A nanobody against the amino-terminal face of a dynein light chain

The surface covered by this nanobody lay near the amino terminus of a dynein light chain from Sphaeropleales. It had two parts: an extended stretch of chain leading into a short strand, and a neighbouring helix on which acidic side chains surrounded a small nonpolar patch. All structures and outcomes below came from structure prediction and may not match what happens in real binding.

Target sequence: MASGVELRKAVIKNADMSEEMQADAVDCATQALEKYNIEKDIAAYIKKEFDKKYNPTWHCIVGRNFGSYVTHETKHFIYFYLGQVAILLFKSG

Starting nanobody: QVQLVESGGGLVQAGGSLRLSCAASGSIFRFYAMGWYRQAPGKQRELVAAIRPKGKAKYADSVKGRFTLSRDNAKNTVYLQMNSLKPEDTAVYYCNVQGDDDYWGQGTQVTVSS

Numbering runs sequentially along each chain and follows no antibody scheme. At the start, the binder's CDR1 and CDR2 loops met the target helix, where CDR2's Arg52 and Lys58 formed salt bridges with the target's Asp27 and Glu34. Side chains from CDR2, CDR3 and the framework gathered around the target's Leu7. Each mutant was made from the running best and compared with it.

The first mutant combined Y32T, A50G and Q98I, and predicted binding was far weaker. Tyr32 had rested on the target's Ala23 and Val26, and Ala50 and Gln98 on its Leu7. Gln98 had also hydrogen-bonded to the target's Thr30 and Arg8 backbone, which an isoleucine side chain cannot do. No reliable pose emerged, perhaps because polar and nonpolar contacts were removed together.

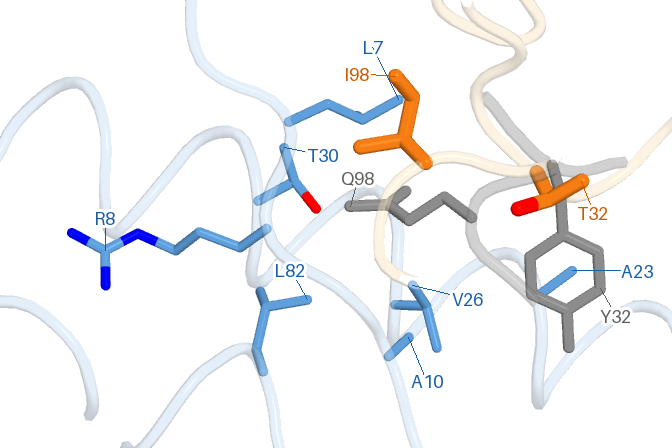
Q98I and Y32T overlaid on the earlier pose near target Leu7, Ala23, Val26 and Thr30, with old side chains gray, new ones orange and target residues blue. In every panel, a dashed line is a polar contact in that particular model; only those that persist from model to model count as bonds in the text.

F31L, G99S and D100E together were predicted to boost binding. Leu31 kept the phenylalanine's contacts with the target's Glu20 and Ala23 and added Glu19, while the binder's Arg30 gained a salt bridge to that Glu20. In CDR3, where Gly99 and Asp100 had made little contact, Ser99 formed a backbone hydrogen bond to the target's Lys9. Glu100 paired backbones with the target's Ala10 and lay against Val11. Either loop could have supplied the gain, and this mutant became the running best.

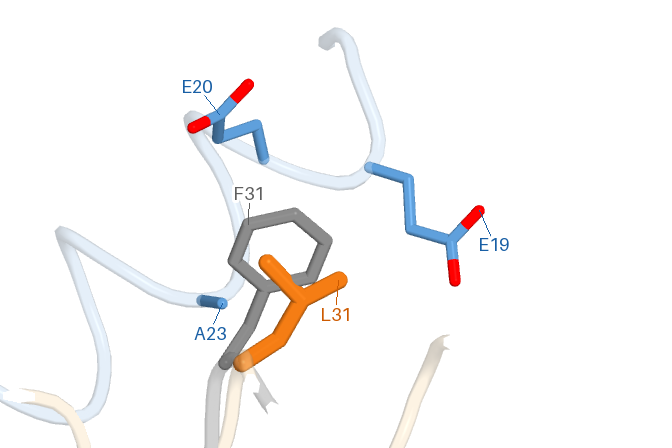
F31L beside target Glu19, Glu20 and Ala23.

With A33N, K54L and Q98Y, predicted binding was stronger. Asn33 touched the target's Leu7 as alanine had, and took over Gln98's hydrogen bonds to the Arg8 backbone and Thr30. Tyr98 lay along the target's Leu7, Arg8 and Lys9, keeping a backbone bond to Ala10. Leu54, replacing a lysine with no steady partner, met the target's Asp24 and Asp27 and made a backbone hydrogen bond to the latter.

The pose shifted too: Tyr32 left the helix for the target's Ala10, and Arg30 lost its salt bridge. Positions 33 and 98 may have worked as a pair, one taking on the polar bonds and freeing the other to offer a broad ring. All three mutations were carried forward.

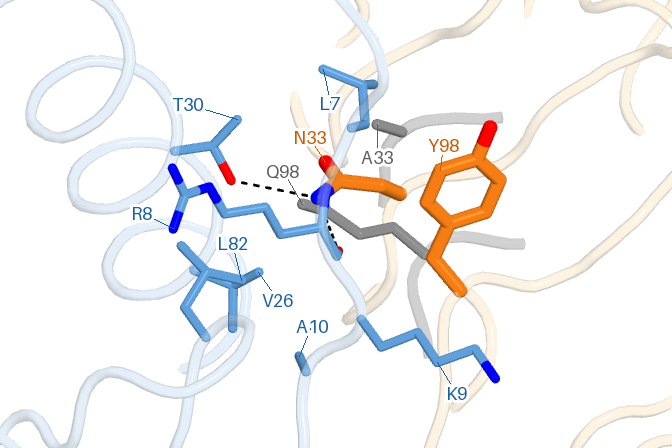
Q98Y and A33N near target Leu7, Arg8, Lys9, Ala10 and Thr30.

N33E, G55R and D102W were predicted to be highly damaging, and the complex could not be modelled with confidence. A charged glutamate cannot donate a hydrogen bond to the target's backbone as asparagine can. Tryptophan gave up Asp102's salt bridge with the target's Lys9, and arginine added bulk where Gly55 had only grazed the target's Asp27.

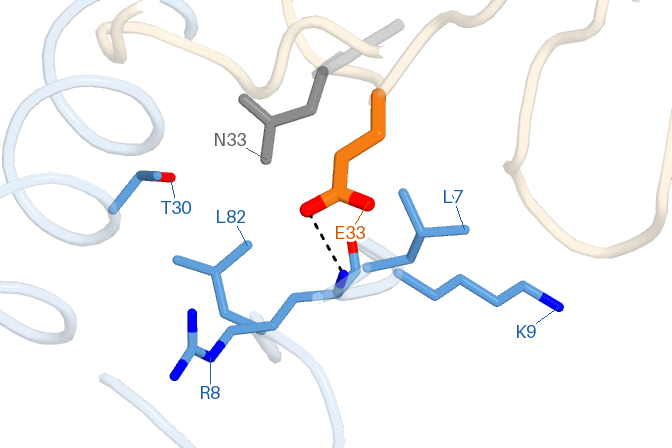
N33E among target Leu7, Arg8, Lys9 and Thr30.

A mutant carrying N33G, L54R and Y98R was far inferior by the score. Glycine removed Asn33's bonding amide, and Arg98 replaced the ring lying beside the target's positively charged Arg8 and Lys9. Arg54 might seem a good match for the target's Asp24 and Asp27, but without a dependable pose there was no evidence of such pairing.

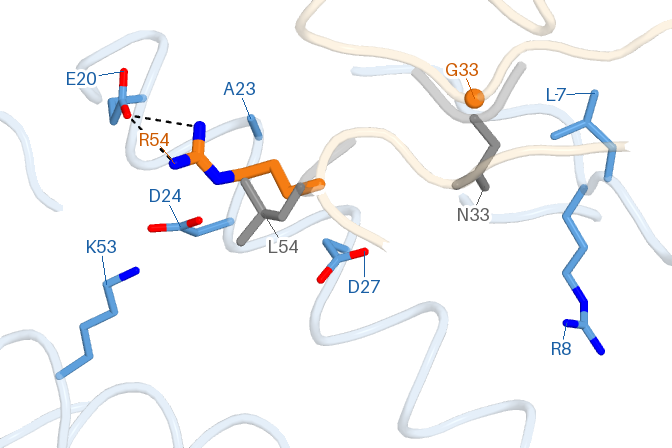
L54R and N33G with target Leu7, Arg8, Asp24 and Asp27.

Predicted binding was much weaker with Y32R, N33T and L54P, and the placement was uncertain. Tyr32 had covered the target's Ala10. Threonine is polar but may be too short to make Asn33's bonds. Proline lacks a backbone NH, which could have cost position 54 its bond to the target's Asp27.

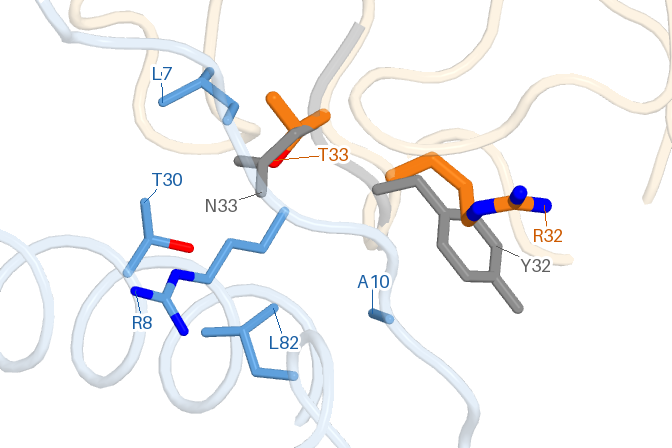
N33T and Y32R superimposed on the earlier pose by target Leu7, Arg8, Ala10 and Thr30.

I51V, R52S and Y98L were predicted to diminish binding sharply, leaving no trustworthy pose. Ile51 had hardly met the target, but Arg52 had stretched across the target's Asp27, Thr30 and Gln31 and formed salt bridges with Asp27 and Glu34. Serine has neither that reach nor that charge, and leucine offered less surface than Tyr98.

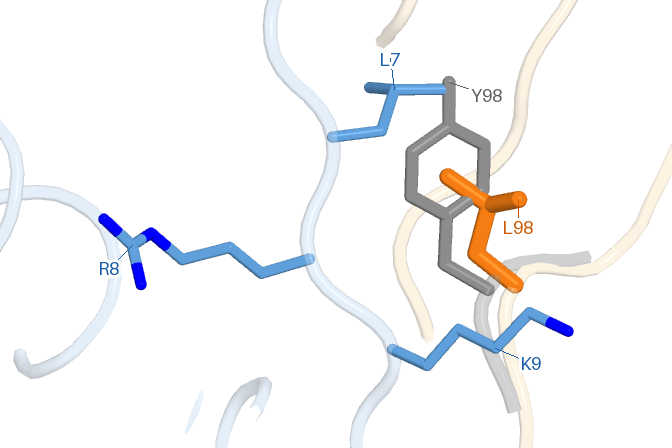
Y98L against target Leu7, Arg8 and Lys9.

The combination of Y32I, I51S and Y59W scored as greatly inferior, and the binder's position was unresolved. The contacts explained little: Tyr32 had touched the target's Ala10, Ile51 had skimmed its Leu7, and Tyr59 had no regular partner. Position 51 usually faces a nanobody's core, so serine may have loosened the support for CDR2.

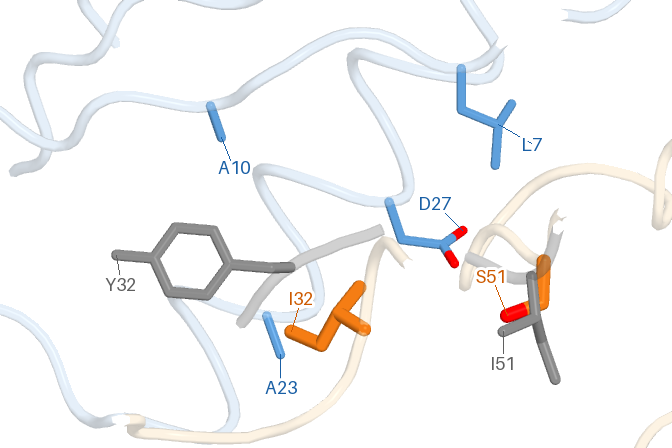
Y32I and I51S placed on the earlier pose near target Leu7, Ala10, Ala23 and Asp27.

For N33P, Y98K and D102G, predicted binding was far weaker, although a pose was obtained. Pro33 still touched the target's Leu7 but lost the bonds to Arg8 and Thr30. Lys98 kept contact with the target's Lys9 and Ala10, but left Leu7 and Arg8 and formed a salt bridge with Glu6, which also accepted a hydrogen bond from the binder's Tyr37. Gly102 lost the salt bridge to the target's Lys9. The new polar contacts apparently did not make up for the losses.

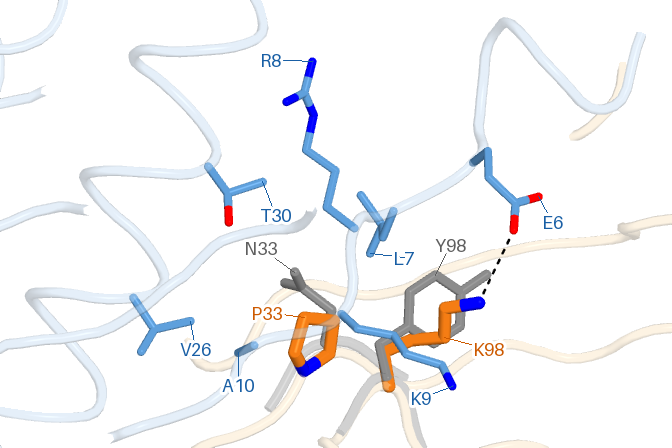
Y98K and N33P with target Glu6, Leu7, Arg8, Lys9 and Thr30.

Three phenylalanines, N33F, R52F and E100F, were predicted to be severely damaging. The rings could reproduce neither Asn33's hydrogen bonds nor Arg52's salt bridges. A ring at 100 might have suited the target's Val11, which the glutamate had touched, but the model gave no credible complex in which to check.

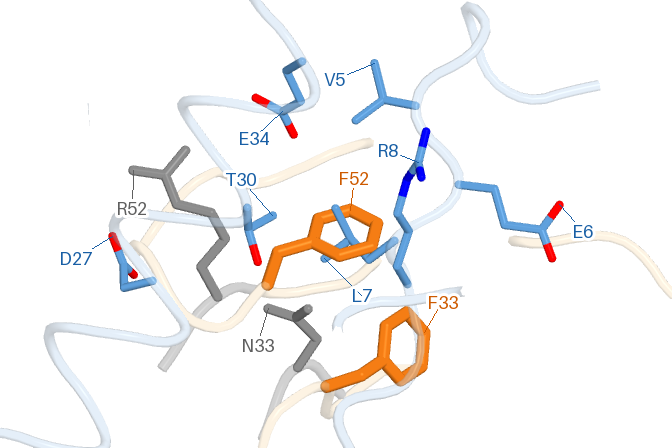
R52F and N33F set onto the earlier pose near target Leu7, Arg8, Asp27, Thr30 and Glu34.

N33A, R52T and Y98Q were predicted to diminish binding greatly, with no settled pose. Ala33 and Gln98 had been compatible with the interface in the starting design. That cast suspicion on the loss of Arg52's pairing with the target's Asp27 and Glu34, though the reversions may also have fitted poorly in this altered background.

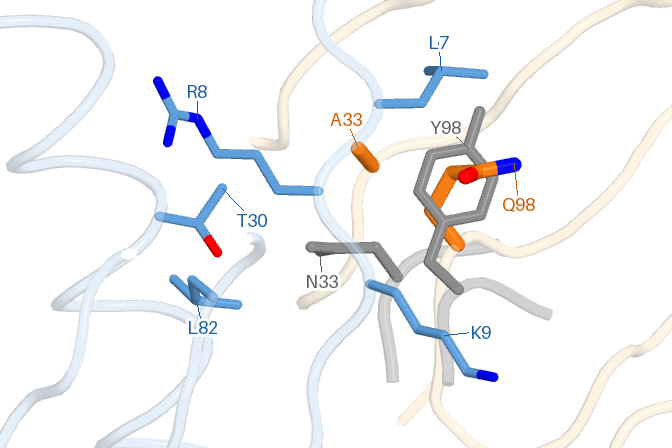
Y98Q and N33A beside target Leu7, Arg8, Lys9 and Thr30.

By the score, N33G, R52T and Y98L made a far inferior mutant. Each side chain was smaller than the one it replaced, and no convincing complex formed. The likely cost was the polar bonding to the target's Arg8, Thr30, Asp27 and Glu34, along with some cover over its Leu7.

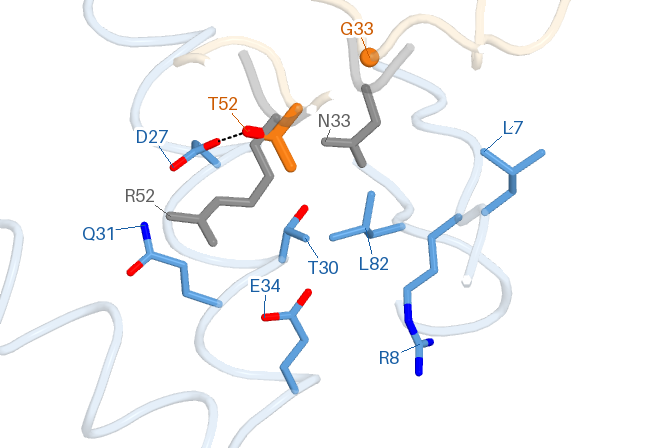
R52T and N33G near target Leu7, Arg8, Asp27, Thr30 and Glu34.

Y32F, N33W and Y98W left predicted binding much weaker and the pose undetermined. Phenylalanine removed only a hydroxyl from the ring over the target's Ala10. Positions 33 and 98, however, both bordered the target's Leu7 and Arg8, and two tryptophans may have overcrowded that space while removing the asparagine's bonds.

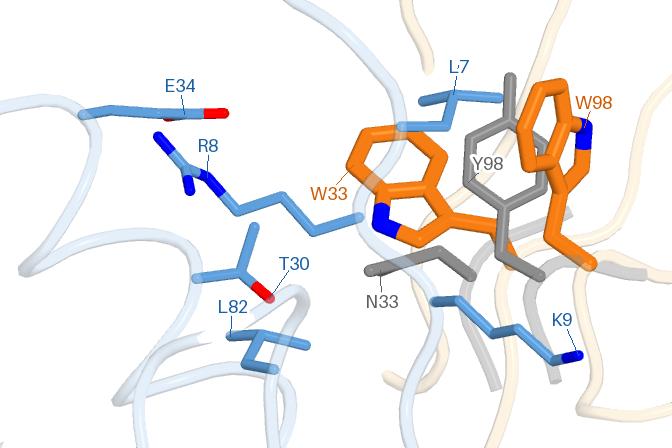
Y98W and N33W around target Leu7, Arg8, Lys9 and Thr30.

Together, N33W, P53F and K58L were predicted to be very damaging, and docking was unreliable. Besides losing Asn33, this mutant put a large ring where Pro53 had nestled against the target's Ala23, Val26 and Asp27. Leucine might have kept Lys58's contact with the target's Val5, but could not keep its salt bridge to Glu34.

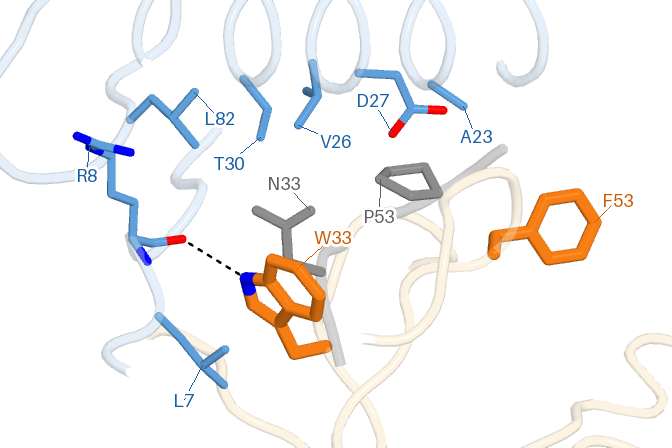
N33W and P53F with target Leu7, Arg8, Ala23, Val26, Asp27 and Thr30.

The mutations L54T, S99I and E100D were predicted to diminish binding steeply, with no firm placement of the binder. Shorter side chains may have weakened Leu54's contact with the target's Asp24 and Asp27 and Glu100's with its Val11. Ser99 had by now only brushed the strand, and Asp100 had been present at the start, so the contacts did not fully account for the drop.

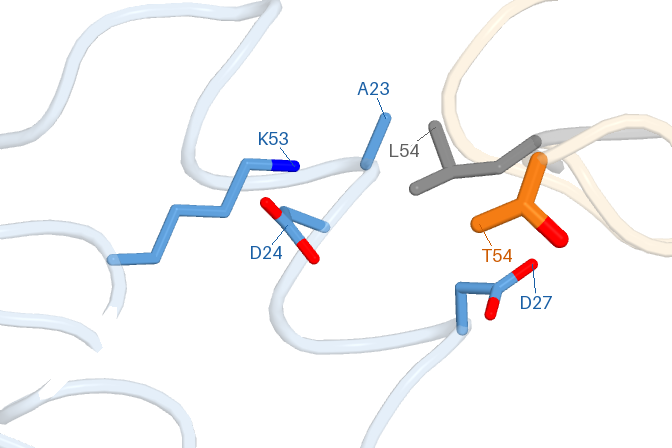
L54T overlaid on the earlier pose beside target Ala23, Asp24 and Asp27.

I28R, R30G and L31I, all in CDR1, were predicted to be advantageous. Ile28 had lacked a steady partner, whereas Arg28 lay against the target's Glu19 and formed a salt bridge with it. Arg30 had been only loosely touching the helix, so glycine gave up little. Ile31 kept the leucine's contacts with the target's Ile12, Glu19, Gln22 and Ala23. Moving the positive charge to where it reached an acid plausibly explained the gain, though this was not tested alone. The mutant became the running best.

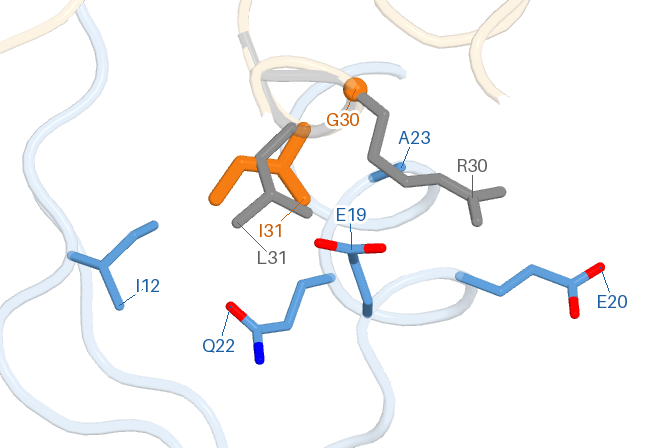
L31I and R30G near target Ile12, Glu19, Gln22 and Ala23.

With I51L, P53L and L54S in CDR2, predicted binding was far weaker and no pose was well supported. Ile51 had been marginal to the interface, but Pro53 and Leu54 had together covered the target's Ala23, Asp24, Val26 and Asp27. Losing proline's rigidity and leucine's surface may have undone that fit.

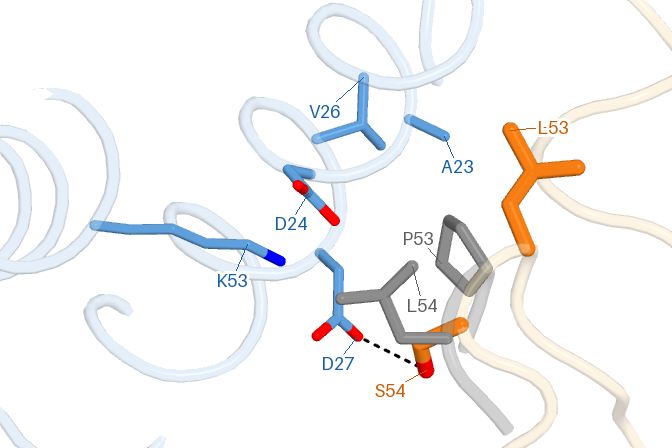
P53L and L54S facing target Ala23, Asp24, Val26 and Asp27.

R28P, G30S and P53D yielded a mutant much inferior by the score, with no clear binding position. Proline removed the salt bridge to the target's Glu19, while serine replaced a glycine that had scarcely reached its Ala23. Aspartate at 53 would have brought a negative charge next to the target's Asp27 and the nonpolar Ala23 and Val26, a probable mismatch.

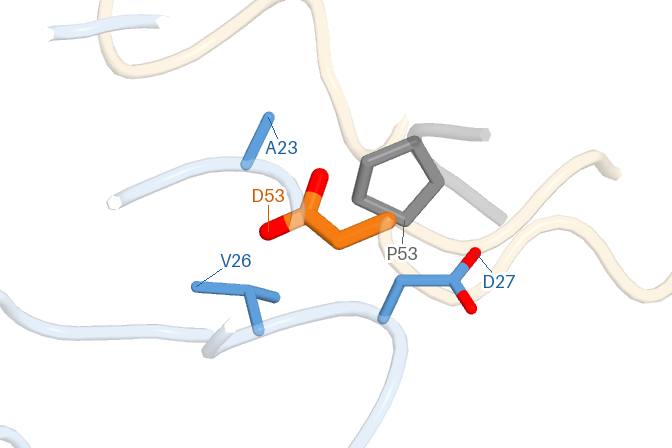
P53D superimposed on the earlier pose by target Ala23, Val26 and Asp27.

The best design overall was the mutant that introduced I28R, R30G and L31I, and it also carried A33N, K54L, Q98Y, G99S and D100E. Its predicted binding was far stronger than the starting nanobody's, and its interface was modelled with confidence.

Final nanobody: QVQLVESGGGLVQAGGSLRLSCAASGSRFGIYNMGWYRQAPGKQRELVAAIRPLGKAKYADSVKGRFTLSRDNAKNTVYLQMNSLKPEDTAVYYCNVYSEDDYWGQGTQVTVSS

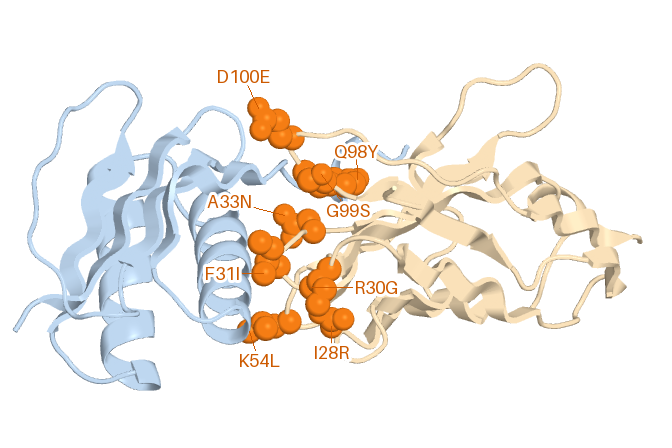
The whole final complex, with the target pale blue, the binder pale orange and side chains that differ from the start shown as orange spheres.

Because mutations came in threes, the preferences of single positions remain inferences. Along the target's extended stretch, the predictions favored a compact amide at binder position 33, bonding to the target's Arg8 backbone and nearby Thr30, and a tyrosine at 98 lying along Leu7 to Lys9 with its backbone paired to Ala10. The binder's Leu47, Ala50, Tyr32 and Glu100 completed the cover from the target's Val5 to Val11.

On the helix, the predictions favored long, positive binder side chains that reached the target's acids: Arg28 for Glu19, Arg52 for Asp27 and Glu34, and Lys58 for Glu34. Around the target's Ala23 they favored modest nonpolar ones, namely Ile31, Pro53 and Leu54. The changes to avoid, by these predictions, were replacing Asn33 or Arg52, crowding Leu7 with larger rings, and putting bulk or negative charge at position 53.